# Shaping a nanobody against a CheY-like receiver

How does a binder grip a surface where small nonpolar patches lie among acidic and basic side chains? It must cover the patches while finding partners for the polar groups it buries. Here the target is a Microcella response regulator containing a CheY-like receiver, and the binder is a nanobody. Every structure and outcome below comes from computational prediction rather than measurement.

Target sequence: MAAPDRPATVVVADDDDLVRTVLRMALSSMSLTVREAADSRALAAAVDDGAVDLTILDISIPGPGLAANVALVREAAPDARILILSGDTEVPASEAPLIDDFARKPIDLDELRSRVSHLLGTPSASTP

Starting nanobody: DVQLVESGGGLVHPGGSLRLSCAASGRTSSSLVTGWFRQAPGKDREFVAAIDGYGISAYYADSVQGRFTISRDNDKNSVYLQMNSLKPEDTAVYYCAAKLNFRGYNEPEKYDYWGRGTQVTVSS

This is the structural model for those sequences.
């Protein structure tokens, strides 16, 4: 069910206040509604608070771990995309099929915008 | 606008090793996921291994886990598949492929760019 006549809603889940601020600023040019979460409990609340199109999830956010956080998002927002932020931590093979993309920290903001735009836009437009 | 060229295939005895290379050319604004797939005669193309565009995470089919290693060299814009302890059942044409998003890294139909393939034959 697509709703192209409203801004997409993105949850930004990272315990680092500076990272969340940088991500909000990077996304501000994209006409998005942004919700923030600093831990897994706030993540659960943010994904329950209405429609969510994308969750940007720090792999190390405080709480029960990646598998539980991915399951939490999938249960509350089964159609939402999941983009993992990671420094050096690999996504385990058990979780890899359940996520849509990931980006490396420190954050390349042009790369992040490109990945977010792709996840929220028309995915088949990647061909020449 | 992305072209992939495989190399390194050949004939090897069981227990031997080969290293496949996948050289990418062309322009992209994002780091691409790269996967290796293989197709034996009369079979469907199957997943072998994949590596994310940053080289942080690598994934393998169960049949090759522990024997094959995928790696990335950003300076040469290349991805490699080191194949050790080769078995006759590893005989196939090996293809490299690339896509933007991580999802579907093990699904050949989700890949946007494909090489022409390189033959690997494991035979006594």
């Amino acid at each position: 069910m697509a709703a192209p006549d409203r801004p997409a809603t993105v949850v930004v889940a990272d315990d680092d206040d500076l990272v969340r601020t940088v991500l909000r600023m990077a996304l501000s040019s994209m006409s998005l509604t942004v919700r923030e979460a600093a831990d897994s409990r706030a993540l659960a609340a943010a994904v329950d608070d209405g429609a969510v199109d994308l969750t940007i999830l720090d792999i190390s956010i405080p709480g029960p771990g990646l598998a539980a956080n991915v399951a939490l998002v999938r249960e509350a927002a089964p159609d939402a995309r999941i983009l993992i932020l990671s420094g050096d931590t690999e996504v385990p093979a058990s979780e890899a099929p359940l996520i849509d993309d990931f980006a490396r920290k420190p954050i390349d903001l042009d790369e992040l915008r490109s990945r977010v735009s792709h996840l929220l836009g028309t995915p088949s437009a990647s061909t020449p | 606008d992305v072209q992939l060229v495989e190399s390194g295939g050949g004939l090897v005895h069981p227990g031997g090793s080969l290293r496949l290379s996948c050289a990418a050319s062309g322009r992209t604004s994002s780091s691409l996921v790269t996967g290796w797939f293989r197709q034996a005669p009369g079979k469907d193309r199957e997943f072998v291994a994949a590596i994310d565009g940053y080289g942080i995470s690598a994934y393998y089919a169960d049949s090759v886990q522990g024997r094959f290693t995928i790696s990335r060299d950003n300076d040469k814009n290349s991805v490699y598949l080191q194949m050790n302890s080769l078995k006759p059942e590893d005989t196939a044409v090996y293809y490299c492929a690339a896509k933007l998003n991580f999802r579907g890294y093990n699904e050949p139909e989700k890949y946007d760019y494909w090489g022409r393939g390189t033959q690997v034959t494991v035979s006594s």

Numbering runs sequentially along each chain, without an antibody scheme. Residues belong to the binder unless marked as the target's. Each round mutates the reference, the best design so far.

## CDR1 and CDR3

Q: In CDR1, S31 makes a backbone hydrogen bond to target R115, while G104 in CDR3 has no steady contact. Do S31→G and G104→H hurt binding?

A: No, they are predicted to help, and both enter the reference. The pose shifts: G31 has no steady contact, H104 bonds backbone to backbone with target P97, and I56 and L100 gain backbone bonds to target R104 and H118. These may outweigh contacts lost by Y54, though neither mutation can be credited alone.

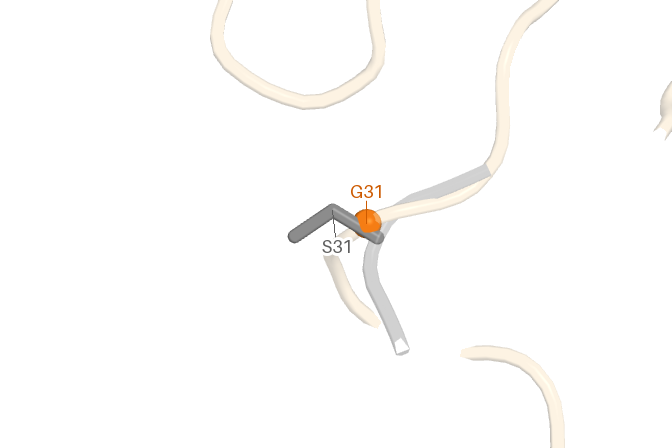
S31→G, with the old binder laid onto the new pose and no target residue near enough to draw; close-ups show old side chains gray, new ones orange and target residues blue. In every panel, a dashed line is a polar contact in that particular model; the text goes by what most predictions agree on, which may be fewer bonds.

Q: R103 forms a salt bridge with target D100, packs on target L98 and bonds to the target backbone; N106 grazes target P97. With R103→K and N106→S, is affinity lost or gained?

A: Predicted affinity drops sharply, and no reliable pose emerges. Lysine keeps the charge but may miss arginine's broad hydrogen-bonding tip; S106 could also contribute.

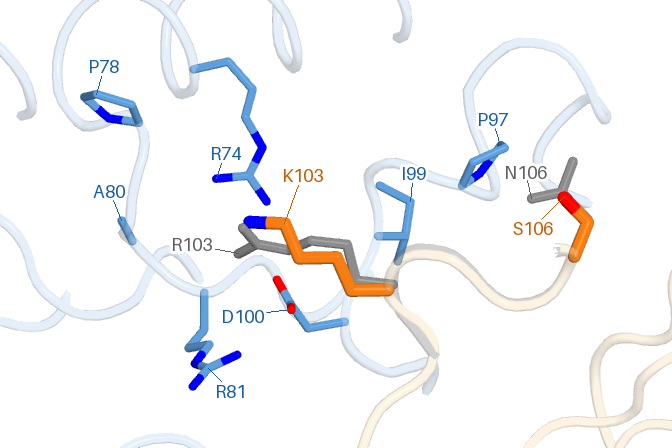
R103→K and N106→S laid onto the earlier pose, near target R74, A80 and D100.

## The CDR2 and CDR3 faces

Q: Y54 rests on target R115, and Y105 on target A96 and P97. Do Y54→F and Y105→F help or hurt?

A: They hurt badly in the prediction, leaving the pose uncertain. Both remove a hydroxyl, a loss the packing contacts alone do not explain.

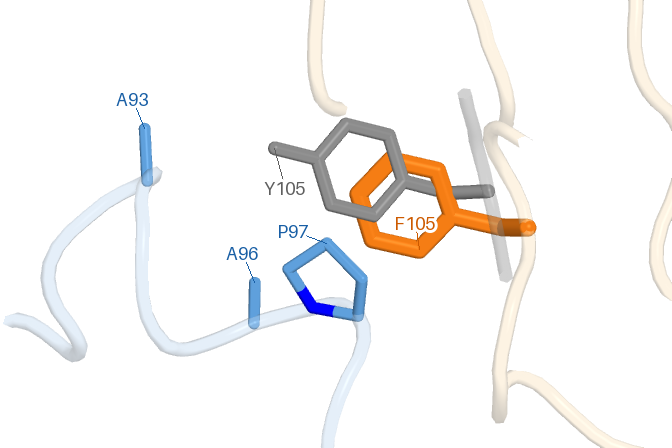
Y105→F beside target A93, A96 and P97.

Q: I56 lies against target F102, A103 and R104. Does I56→E hurt binding?

A: Yes, modelled binding weakens. E56 forms a salt bridge with target R115 but approaches the like-charged target E111 and gives up the old packing, apparently a poor trade in this setting.

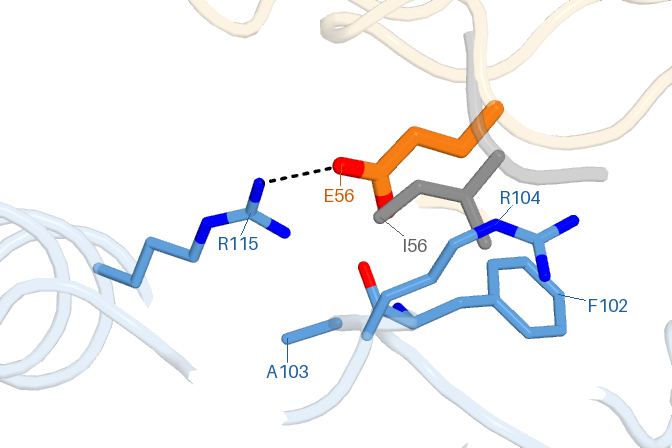
I56→E with target F102, A103, R104 and R115.

Q: The binder's F102 contacts target A96, D100 and F102, and neighboring R103 pairs with target D100. Do F102→S and R103→Y lose or gain affinity?

A: They are predicted to lose a great deal, with no dependable pose. Removing a ring and a charge together leaves the cause unresolved.

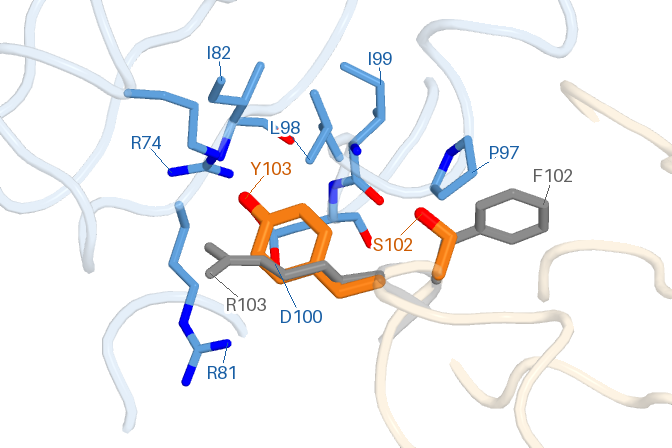
F102→S and R103→Y laid onto the earlier pose, near target R74, L98 and D100.

Q: Does F102→L alone, at that same patch, help or hurt?

A: It hurts severely, the model suggests, and no clear complex forms. Leucine is also nonpolar, so the ring's size or flat shape probably matters.

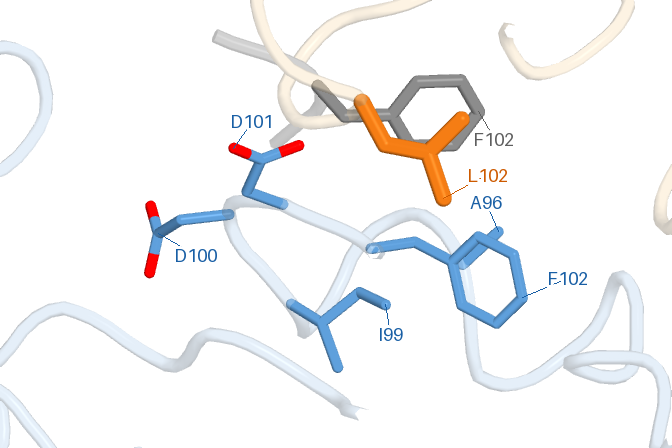
F102→L among target A96, D100 and F102.

Q: G55 has no steady partner, while Y105 covers target A96 and P97. Do G55→N and Y105→H hurt binding?

A: Yes, predicted binding is far weaker and the placement unreliable. Histidine may cover the patch poorly, or CDR2 may need glycine's flexibility.

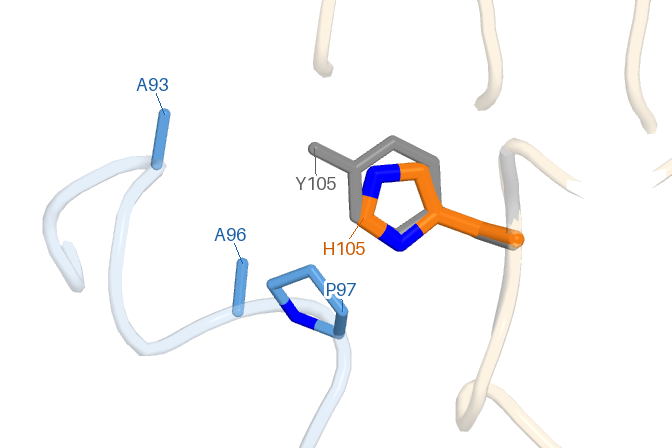
Y105→H laid onto the earlier pose, by target A93, A96 and P97.

Q: With only Y105→I changed over target A96 and P97, is affinity lost or gained?

A: Much is lost in the prediction, along with any trustworthy pose. Aromatic rings stack well on proline, which branched isoleucine probably cannot imitate.

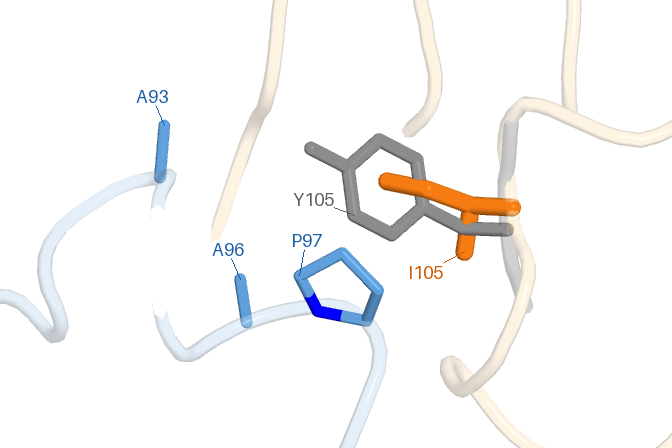
Y105→I laid onto the earlier pose, by target A93, A96 and P97.

Q: L100 packs against target H118 and bonds to it through the backbone; Y105 sits on target A96 and P97. Do L100→S and Y105→W help or hurt?

A: They are expected to hurt greatly, and the pose is unresolved. Tryptophan may be too bulky, though serine's part is unknown.

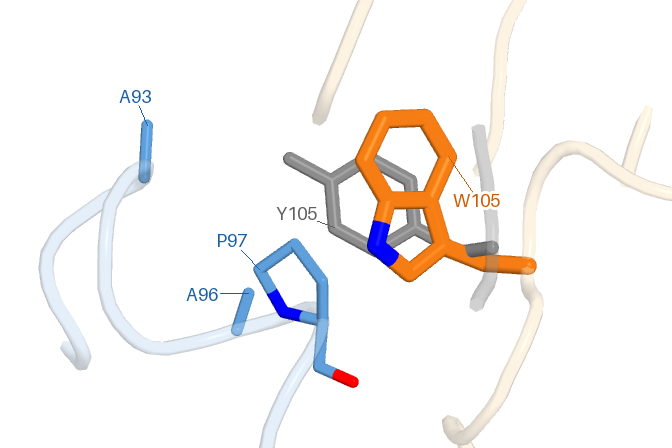
Y105→W beside target A93, A96 and P97.

Q: N101 leans on target D100. Does N101→T hurt binding?

A: No, it helps in the model and joins the reference. T101 hydrogen-bonds to target D100 and also packs on target R81, so its hydroxyl and methyl seem to suit this spot. R103 loses its bond to the backbone of target A80 but now packs on target R74.

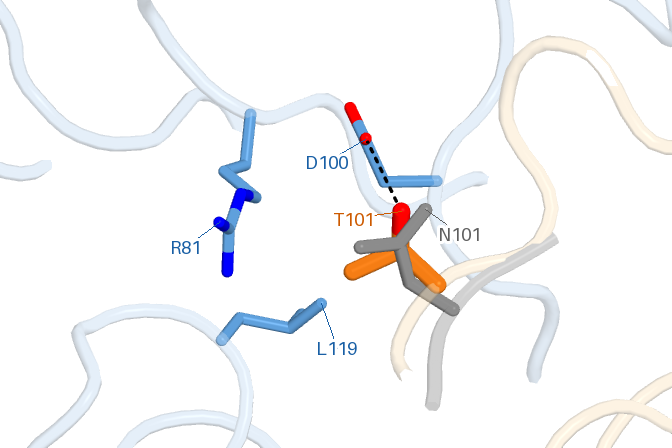
N101→T with target R81, D100 and L119.

Q: S57 touches target F102. Does S57→E lose or gain affinity?

A: It loses heavily, by prediction. E57 still touches the ring, but Y59 stops packing on target V91. A carboxylate may be costly beside this nonpolar surface.

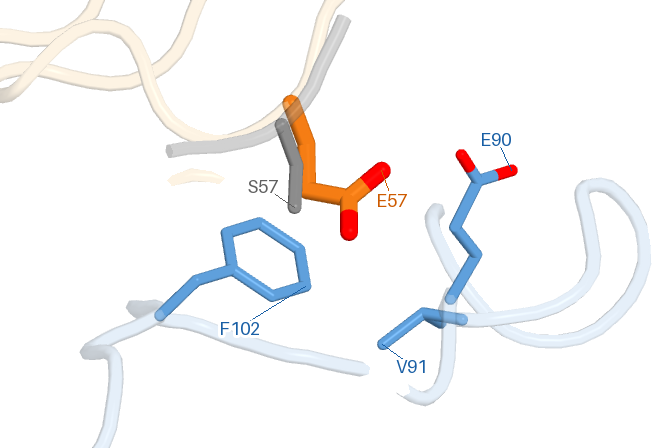
S57→E near target E90, V91 and F102.

Q: L100 meets target H118 with both side chain and backbone. Does L100→G help or hurt?

A: It helps computed binding and is carried forward. G100 keeps the backbone bond, and T101 now reaches target T122. Shedding bulk may let the loop settle better.

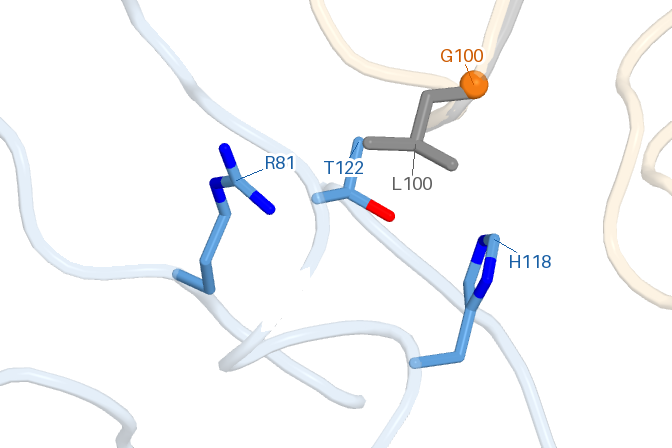
L100→G near target R81, H118 and T122.

Q: Y54 now lies against target D101 and R115, with Y105 still on target A96 and P97. Do Y54→V and Y105→R hurt binding?

A: Yes, greatly in the prediction, which finds no convincing pose. Two flat packing surfaces vanish, and either could matter.

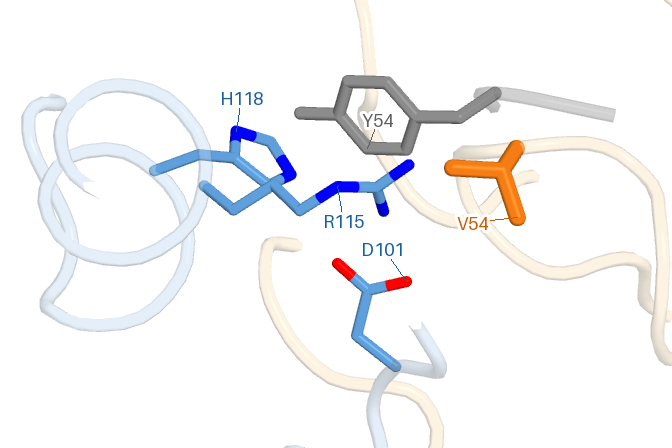
Y54→V near target D101, R115 and H118.

Q: If Y105→Q alone alters the contact with target A96 and P97, is affinity lost or gained?

A: A large loss is predicted, with no settled pose. A polar amide seems no better than isoleucine at replacing the ring.

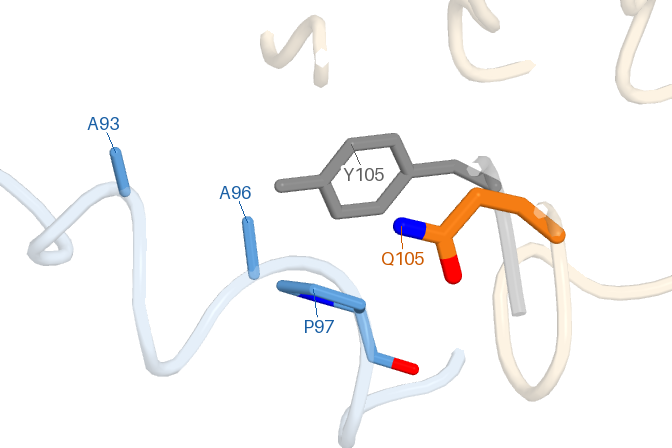
Y105→Q beside target A93, A96 and P97.

Q: R103 now packs on target R74, L98 and D100 and bonds to the backbone of target P78. Does R103→W help or hurt?

A: It hurts modelled binding badly, leaving the complex ill-defined. A rigid indole probably cannot match arginine's reach and hydrogen bonding.

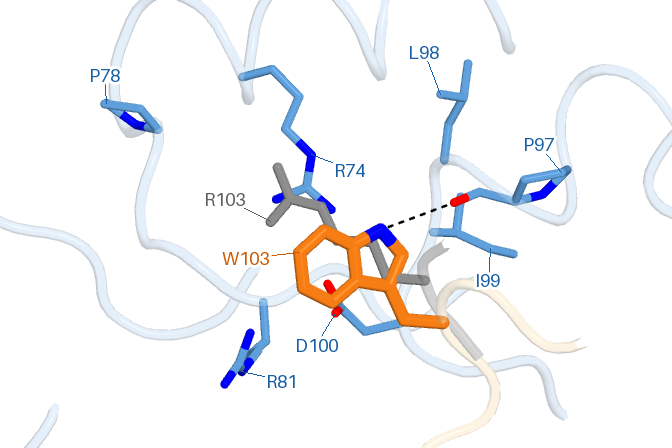
R103→W among target R74, P78, L98 and D100.

Q: The binder's F102 lies on target D100 and F102, while R103 reaches target P78. Does swapping them, F102→R and R103→F, hurt binding?

A: Yes, predicted binding falls steeply and no credible pose remains. Ring and charge each appear to need their own place.

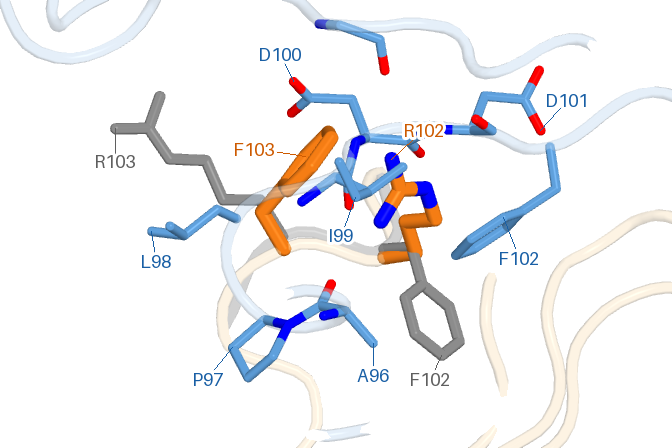
F102→R and R103→F laid onto the earlier pose, near target L98, D100 and F102.

## CDR1 and CDR2

Q: G31 only brushes target H118. Does G31→N lose or gain affinity?

A: Neither: predicted affinity is about the same, and the reference keeps glycine. N31 finds no steady partner, which may explain the indifference.

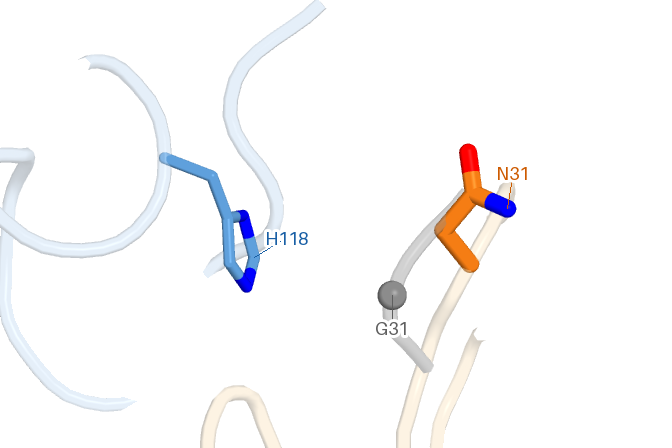
G31→N near target H118.

Q: I56 packs on target F102 and R104, with a backbone bond to the latter; S57 also touches target F102. Do I56→E and S57→L help or hurt?

A: They help, according to the model, and both are kept. Both new residues pack on target F102, while the binder's D52 and F102 cease to. Leucine plausibly suits that ring, but it is never tested alone, and I56→E alone is unfavorable in an earlier reference.

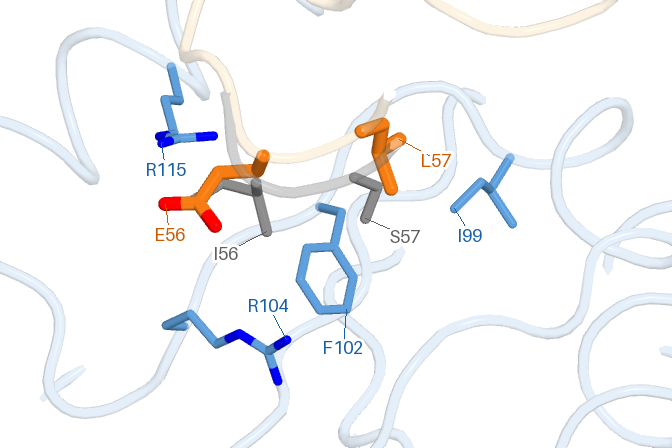
I56→E and S57→L with target I99, F102, R104 and R115.

## What this target wants

The best design carries S31→G, I56→E, S57→L, L100→G, N101→T and G104→H. Its modelled interface is confident, and it is predicted to bind far better than the start.

Final nanobody: DVQLVESGGGLVHPGGSLRLSCAASGRTSSGLVTGWFRQAPGKDREFVAAIDGYGELAYYADSVQGRFTISRDNDKNSVYLQMNSLKPEDTAVYYCAAKGTFRHYNEPEKYDYWGRGTQVTVSS

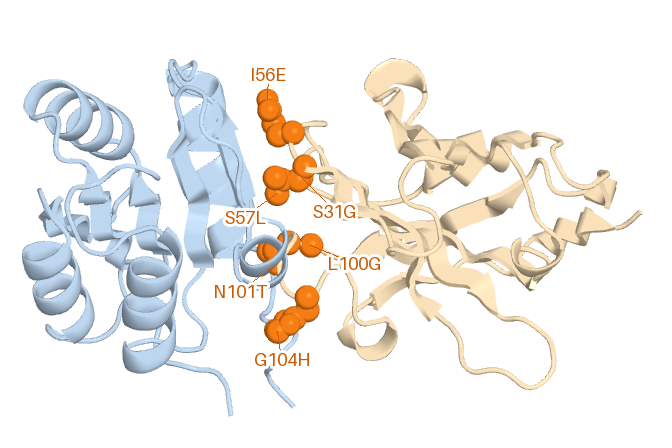
The final complex, target pale blue and binder pale orange, with side chains that differ from the start as orange spheres.

The predictions favor a CDR3 that bonds to the target backbone at P97, I99 and D100 while presenting specific side chains. They favor phenylalanine at 102 against target A96 and D100, arginine at 103 reaching target P78, and tyrosine at 105 over target A96 and P97. Every variant altering one of those three loses its reliable pose, even with conservative replacements.

Nearby, they favor glycine at 100, whose backbone bonds to target H118, and a small hydroxyl-bearing residue at 101 beside target R81 and D100. In CDR2, the best model has E56 and L57 together on target F102, Y54 on target D101 and R115, and Y59 bonded to the backbone of target V91. The mutations to avoid, on these predictions, are glutamate at 57, glutamate at 56 on its own, and replacements of the binder's F102, R103 or Y105.